# A minibinder against elongation factor Tu

The target is a sequence from bacterial elongation factor Tu, the protein that delivers aminoacyl-tRNA to the ribosome. The binding site spans several strands and the loops around them, with a mix of hydrophobic, polar and charged side chains.

Target sequence: MSSDIININAKLTLYTKENGGRETGIGTGYRPNHVMEYLPNSTDFPTTYIGQIDFEKDRIYPGETENVKIMFLRHQNIEELLKKGRIWWIHEGTRKIGEAEVLEILSE

Starting minibinder, 63 residues: MIEKAVRLPDKDDYTVAALLVKEEDGYIVILLTYDEKGKLIPNIAFVKPEYADKSFEAVEFKN

All structures and outcomes described here come from computation, and none has been checked by experiment. Each candidate makes one or two substitutions in the baseline, the best binder design up to that point, and is compared with it.

## Strand 4, its neighboring loops and the helix

The first candidate carries F46L in binder strand 4, where Phe46 only grazes the target's His75 and Gln76. The predicted effect is strongly negative. The variant cannot be placed on the target with confidence. Such light contacts do not explain the loss, though the aromatic ring may support the binder's own fold.

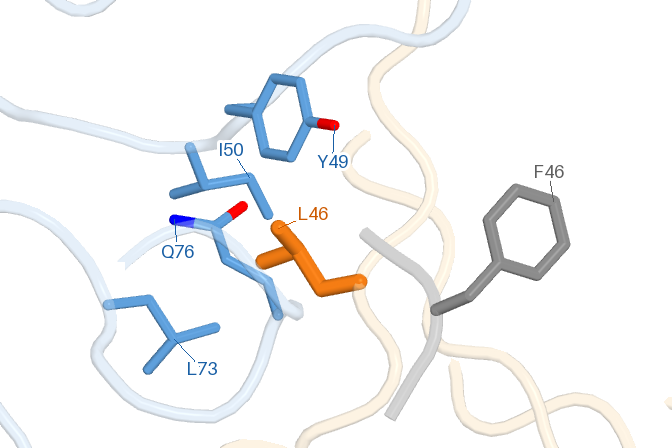
F46L is overlaid on the baseline pose near target Tyr49, Ile50, Leu73 and Gln76, with the old side chain gray, the new one orange and target residues blue. In every panel, a dashed line is a polar contact in that particular model; only those that persist from model to model count as bonds in the text.

Y14N and Y51D change two binder loops together. Tyr14 has no consistent partner, while Tyr51 rests against target His75. The prediction is essentially unchanged, and the baseline stays. Asn14 brushes target Tyr30, and both Asp51 and binder Lys54 lie against His75, suggesting that neither of the binder's two rings is essential.

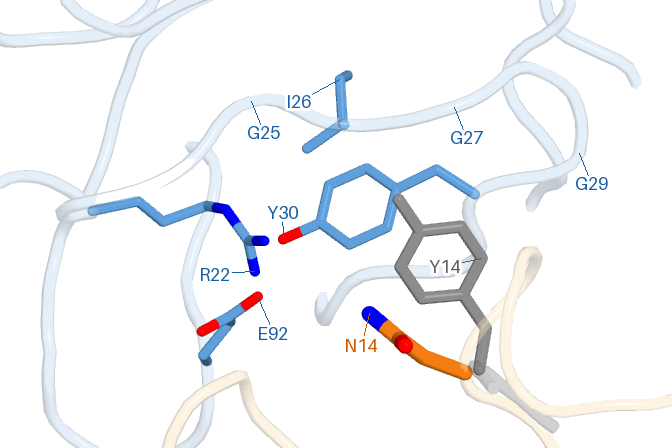
Y14N is shown with target residues including Arg22, Ile26, Tyr30 and Glu92.

E60W alters a helix residue whose backbone hydrogen-bonds to target Arg31. The candidate comes out about level and is not kept. Trp60 makes the same bond, as expected of an interaction that needs no particular side chain, although binder Asn43 rearranges its contacts.

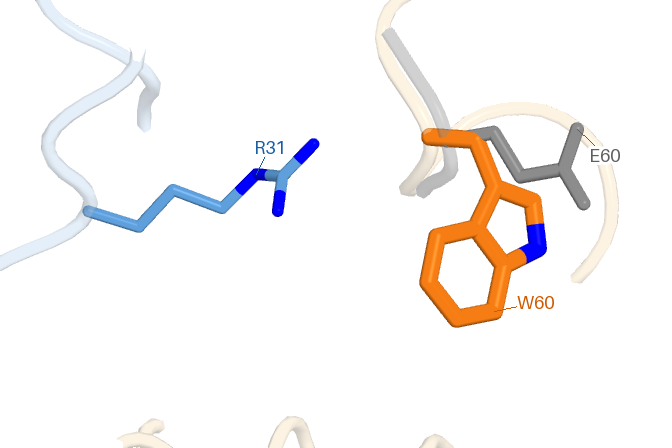
E60W is shown beside target Arg31.

The next candidate combines I41P and N43G. Loop residue Ile41 packs against target Glu92 and Gly93, while Asn43, in strand 4, hydrogen-bonds to target Asn33, Thr48 and the Pro32 backbone and touches Ile50. The pair is heavily disfavored by the calculation, and no reliable binding arrangement emerges. Proline removes a backbone NH and glycine adds flexibility, so either could disturb this segment.

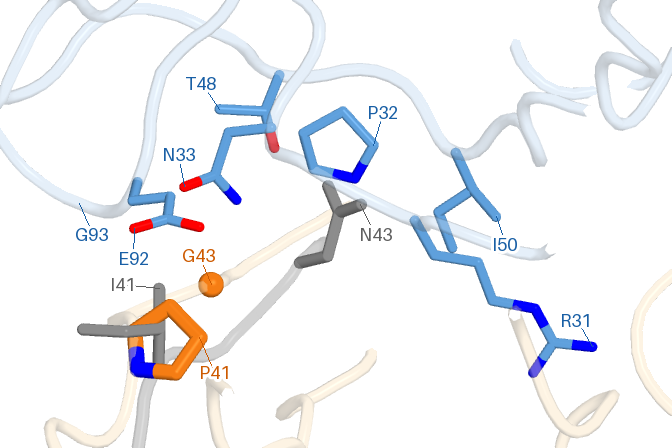
I41P and N43G are overlaid on the baseline pose near target Pro32, Asn33, Thr48, Ile50, Glu92 and Gly93.

I41T replaces only the isoleucine that lies against target Glu92 and Gly93. This is a predicted gain, and the candidate becomes the baseline. Thr41 keeps that packing, while binder Asn43 trades its hydrogen bond to target Thr48 for one to the Arg31 backbone. Threonine is beta-branched like isoleucine but smaller and more polar, which probably suits a spot beside a carboxylate.

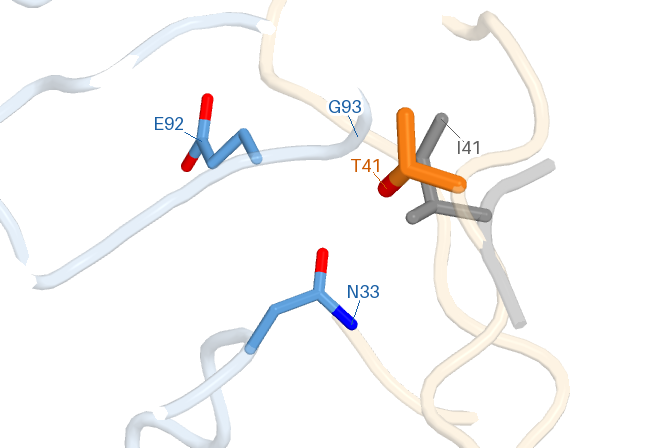
I41T is shown with target Asn33, Glu92 and Gly93.

N43Q lengthens a residue that now hydrogen-bonds to target Asn33 and the backbone of Arg31 and Pro32, and packs against Asn33 and Ile50. It comes out behind in the prediction. Gln43 still bonds to Arg31 and Asn33, and binder Asp12 even gains a salt bridge to target Arg59. The contacts do not account for the loss, but a longer polar side chain may be costly to bury here.

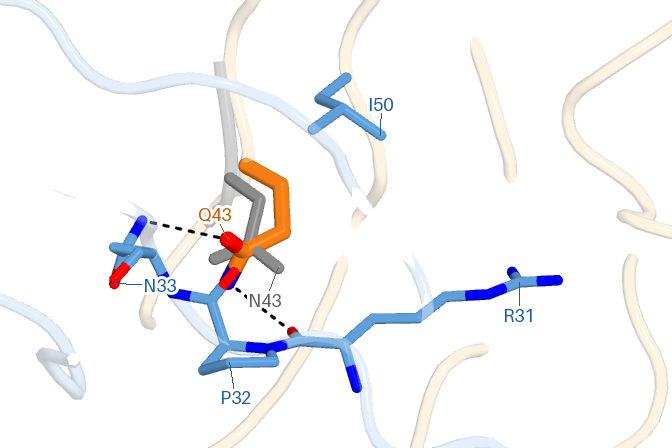
N43Q is shown with target Arg31, Pro32, Asn33 and Ile50.

N43H puts an imidazole ring in place of the same asparagine, facing the same target residues. The result is a large predicted loss. His43 keeps the hydrogen bonds, but neither it nor binder Val29 packs against target Ile50, and binder Thr41 leaves target Glu92 and Gly93. A rigid, polar ring plausibly wedges the surfaces apart.

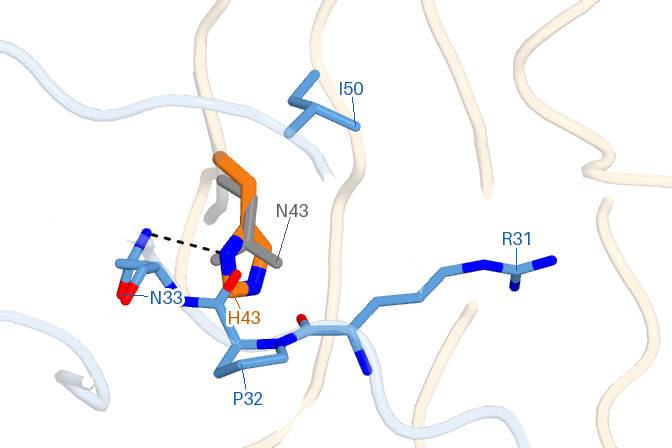
N43H appears among target Arg31, Pro32, Asn33 and Ile50.

## The loop after strand 4 and the binder's tail

K48Q removes the charge from a loop lysine that has no persistent contact with the target. It is predicted to destabilize the complex severely, leaving the binder's placement uncertain. No direct contact explains this, although the lysine might matter to loop shape or overall charge.

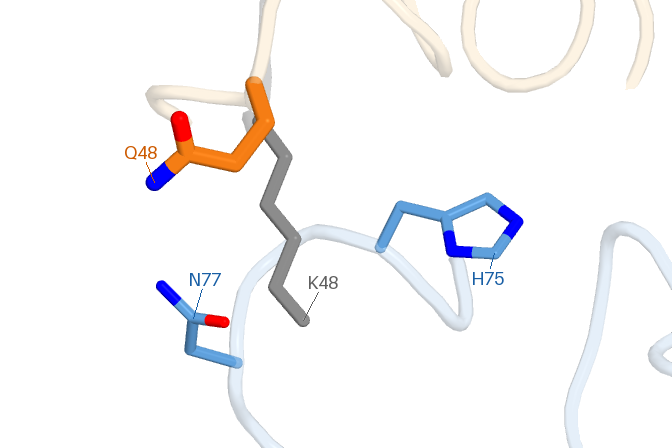
K48Q is shown near target His75 and Asn77.

Next door, V47A trims a valine that only skims target His75. The candidate falls far behind in the prediction and yields no dependable model of the complex. Together with the results at binder positions 46 and 48, this suggests that the stretch holds the binding surface in shape while touching the target very little.

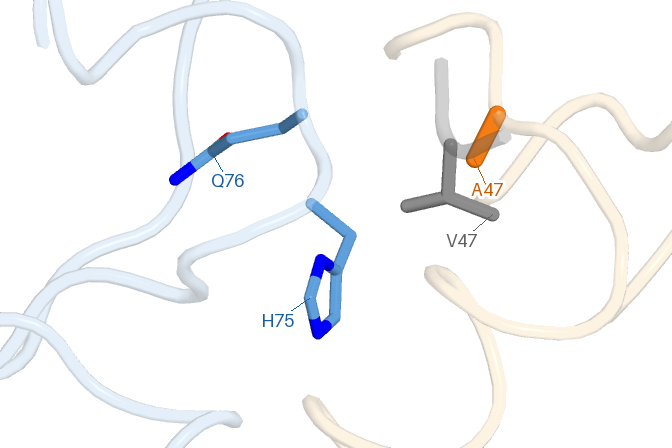
V47A is overlaid on the baseline pose beside target His75 and Gln76.

Another candidate pairs V47E, at that same lightly touching position, with F61R. In the binder's tail, Phe61 nestles among target Ile5, Arg31, Ile50, Gly51, Gln52 and Met71. The calculation strongly disfavors the pair and finds no convincing bound position. An arginine would bring charge into a largely hydrophobic pocket, next to the target's own Arg31. However, position 47 is sensitive by itself, so the loss cannot be assigned to F61R.

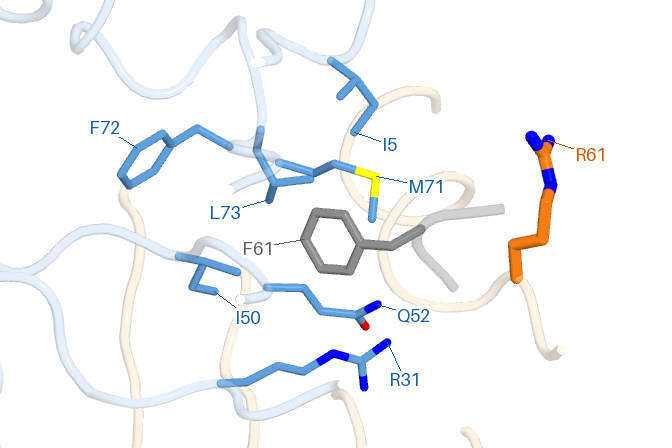
F61R is overlaid on the baseline pose among target Ile5, Arg31, Ile50, Gln52, Met71 and Leu73.

## The outer loops and the helix face

D13N and V59A come together in one candidate. Loop residue Asp13 has no regular target partner, and helix residue Val59 hydrogen-bonds through its backbone to target Arg31. The predicted effect is positive, and both substitutions join I41T in the baseline. Asn13 packs against target Tyr30, and Ala59 against target Leu73. A neutral amide may approach the aromatic ring more easily, and a smaller side chain may let the helix settle, but their contributions cannot be separated.

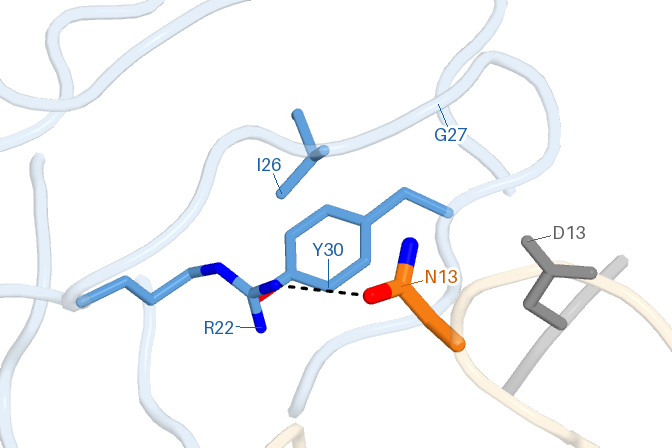
D13N is shown with target Arg22, Ile26, Gly27 and Tyr30.

K54R exchanges one positive side chain for another where the helix meets target Asp4. The calculation shows no clear preference, so Lys54 stays. Arg54 forms a salt bridge with Asp4, but among other shifts, binder Val47 leaves target Gln76 and binder Lys48 loses the backbone hydrogen bond that it makes with target His75 in the current baseline. The changes may cancel, or an exposed salt bridge may simply be worth little.

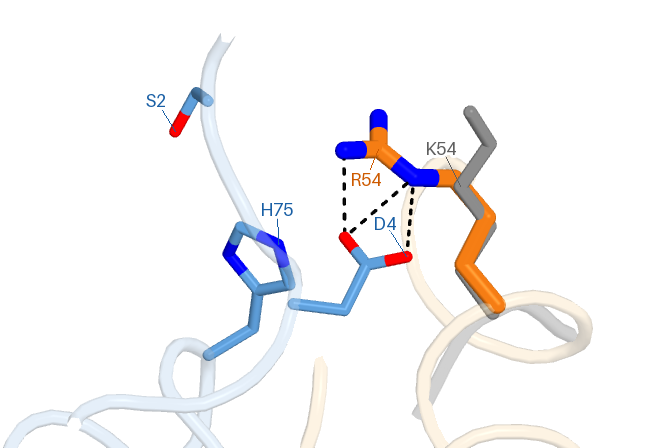
K54R is shown with target Ser2, Asp4 and His75.

E36Q neutralizes a loop glutamate that forms salt bridges with target Arg22 and Arg95, hydrogen-bonds to Thr24 and the backbone of Glu23 and Thr24, and sits near the like charge of Glu92. The substitution is predicted to destabilize the complex. Gln36 preserves the hydrogen bonds but not the salt bridges, and binder Thr41 slips off target Glu92 and Gly93. Since the shape hardly changes, the missing charge is the likely cause.

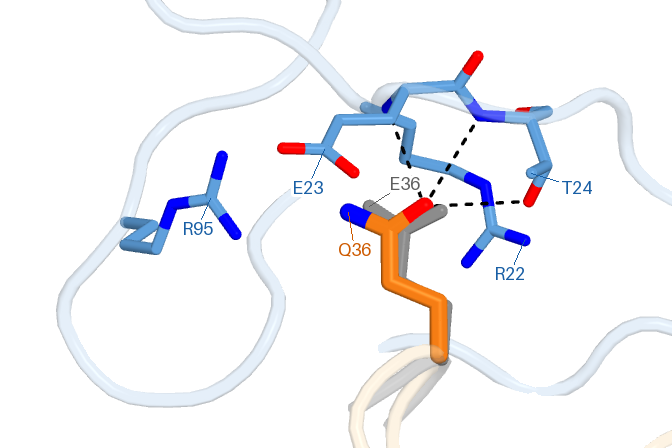
E36Q is shown with target Arg22, Glu23, Thr24 and Arg95.

K11R and D35P alter two separate loops. Lys11 makes no lasting target contact, while Asp35 lies close to another negative charge, target Glu92. The predicted loss is large. Arg11 remains unengaged and Pro35 packs against Glu92. Despite some new contacts elsewhere, backbone hydrogen bonds disappear between binder Ile44 and target Thr48 and between binder Lys48 and target His75. Proline may distort the loop leading to strand 4, though neither substitution is tested alone.

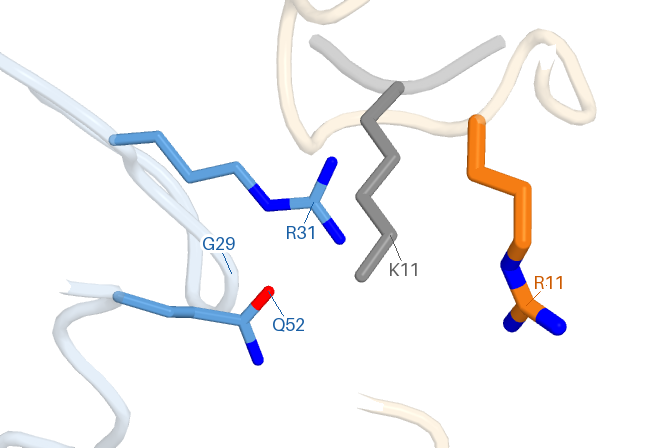
K11R is shown with target Gly29, Arg31 and Gln52.

## The center of the site and its flanks

P42I replaces the proline just before strand 4, whose backbone hydrogen-bonds to target Asn33. This candidate is disfavored by the calculation. Ile42 retains the bond, but binder Thr41 loses its packing, and binder Asn43 shifts from target Arg31 toward Thr48, Tyr49 and Ile50. The proline ring probably holds the loop in a shape that positions its neighbors.

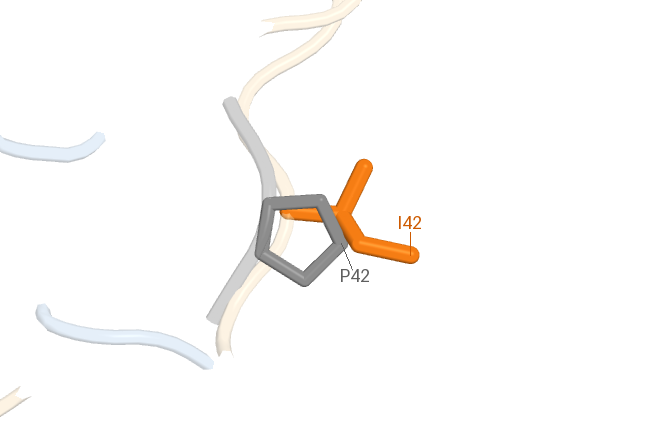
P42I is shown with no target residue near enough to be drawn.

N43M swaps the amide that hydrogen-bonds to target Arg31, Pro32 and Asn33 for a flexible, nonpolar side chain. The predicted effect is roughly neutral, and the baseline is unchanged. Met43 packs against target Pro32 and Asn33 without any of those bonds, and binder Asn13 and Thr41 lose their packing. That this costs so little suggests that the asparagine's bonds barely repay the price of removing it from water.

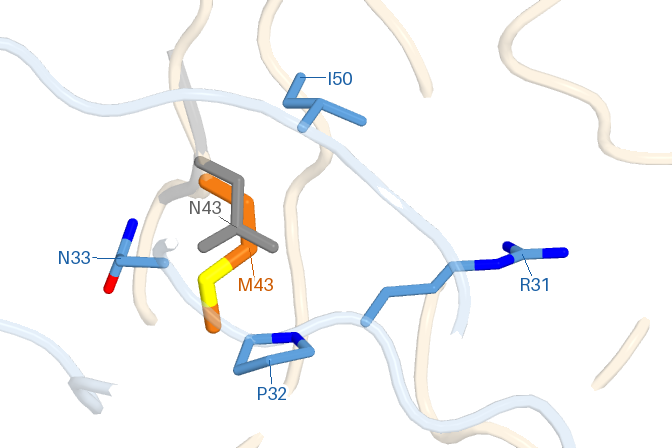
N43M is shown against target Arg31, Pro32, Asn33 and Ile50.

In the helix, A58Y enlarges a residue that sits against target Ile5. Its predicted effect is sharply negative. Tyr58 reaches target Ile5, Met71 and Leu73 and hydrogen-bonds to the Met71 backbone. Meanwhile, binder Ile44 and Lys48 lose their backbone bonds to the target, and binder Val47 parts from target Gln76. The bulky ring seems to gain local contacts by levering strand 4 and the following loop out of place.

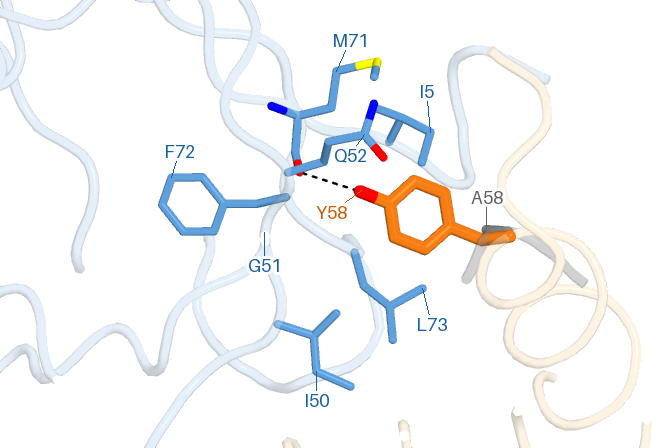
A58Y is shown with target residues including Ile5, Ile50, Met71 and Leu73.

N43A reduces the side chain that bonds to target Arg31, Pro32 and Asn33 to a methyl group. It comes out ahead in the prediction and is carried into the baseline. Ala43 makes only glancing contact with those residues and target Ile50, and binder Val47 no longer packs against target Gln76. A snug spot where polar groups are costly to bury would fit the series. Glutamine and histidine add bulk while staying polar, methionine adds bulk but sheds polarity, and alanine avoids both costs without glycine's flexibility.

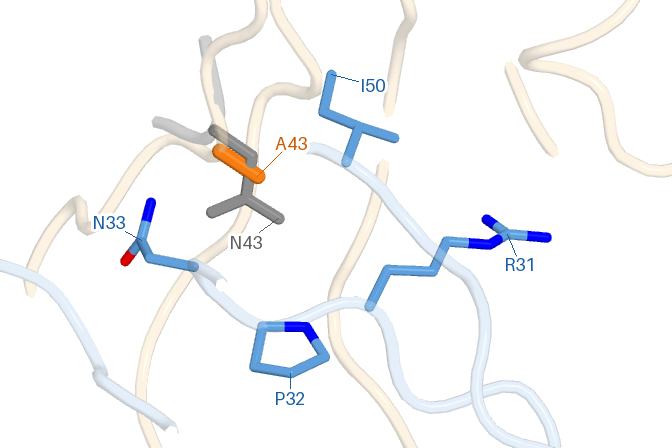
N43A is shown facing target Arg31, Pro32, Asn33 and Ile50.

E36H replaces the glutamate that, in this baseline, forms a salt bridge with target Arg22 and hydrogen bonds with Glu23 and Thr24. The outcome is a predicted loss. His36 still packs against target Arg22 and Glu23 but makes none of the polar interactions, and binder Thr41 loses touch with target Gly93. As with glutamine, a mostly neutral side chain appears unable to stand in for the carboxylate.

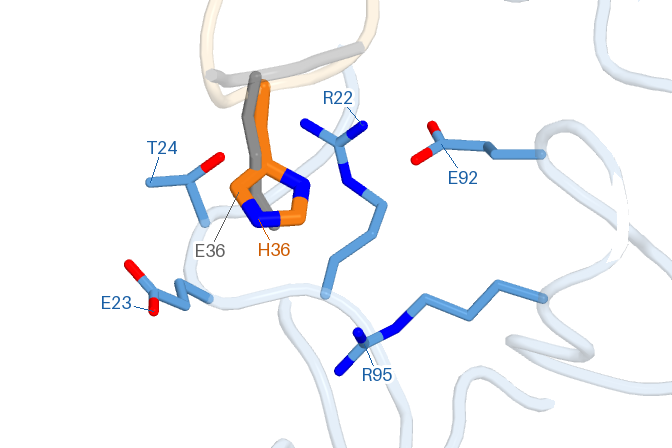
E36H is shown with target Arg22, Glu23, Thr24, Glu92 and Arg95.

## The whole interface

The best design overall carries D13N, I41T, N43A and V59A. It comes out far ahead of the starting design in the prediction, and its interface is modelled with confidence.

Final sequence: MIEKAVRLPDKDNYTVAALLVKEEDGYIVILLTYDEKGKLTPAIAFVKPEYADKSFEAAEFKN

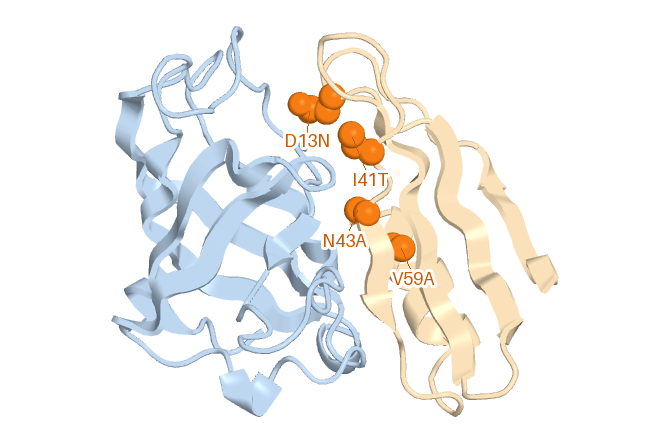
The final complex is shown with the target pale blue, the binder pale orange and the side chains changed by D13N, I41T, N43A and V59A as orange spheres.

The predictions favor a hydrophobic center, with binder Val29, Leu31 and Ala45 around target Ile50, and binder Phe61 in the pocket lined by target Ile5, Met71 and Leu73. Small side chains suit positions 43 and 58. Backbone hydrogen bonds run from binder Pro42, Ile44 and Lys48 to target Asn33, Thr48 and His75, respectively. The calculation prefers to keep the binder's Pro42, Phe46, Val47 and Lys48, possibly because they shape this edge.

Around that center, the predictions favor a carboxylate at binder position 36 facing target Arg22, threonine over isoleucine at 41 beside target Glu92, and binder Asn13 and Ala59 as a pair. They argue against larger polar residues at 43, a bulky ring at 58 and loss of the charge at 36, and against adding local contacts at the expense of the backbone bonds along strand 4.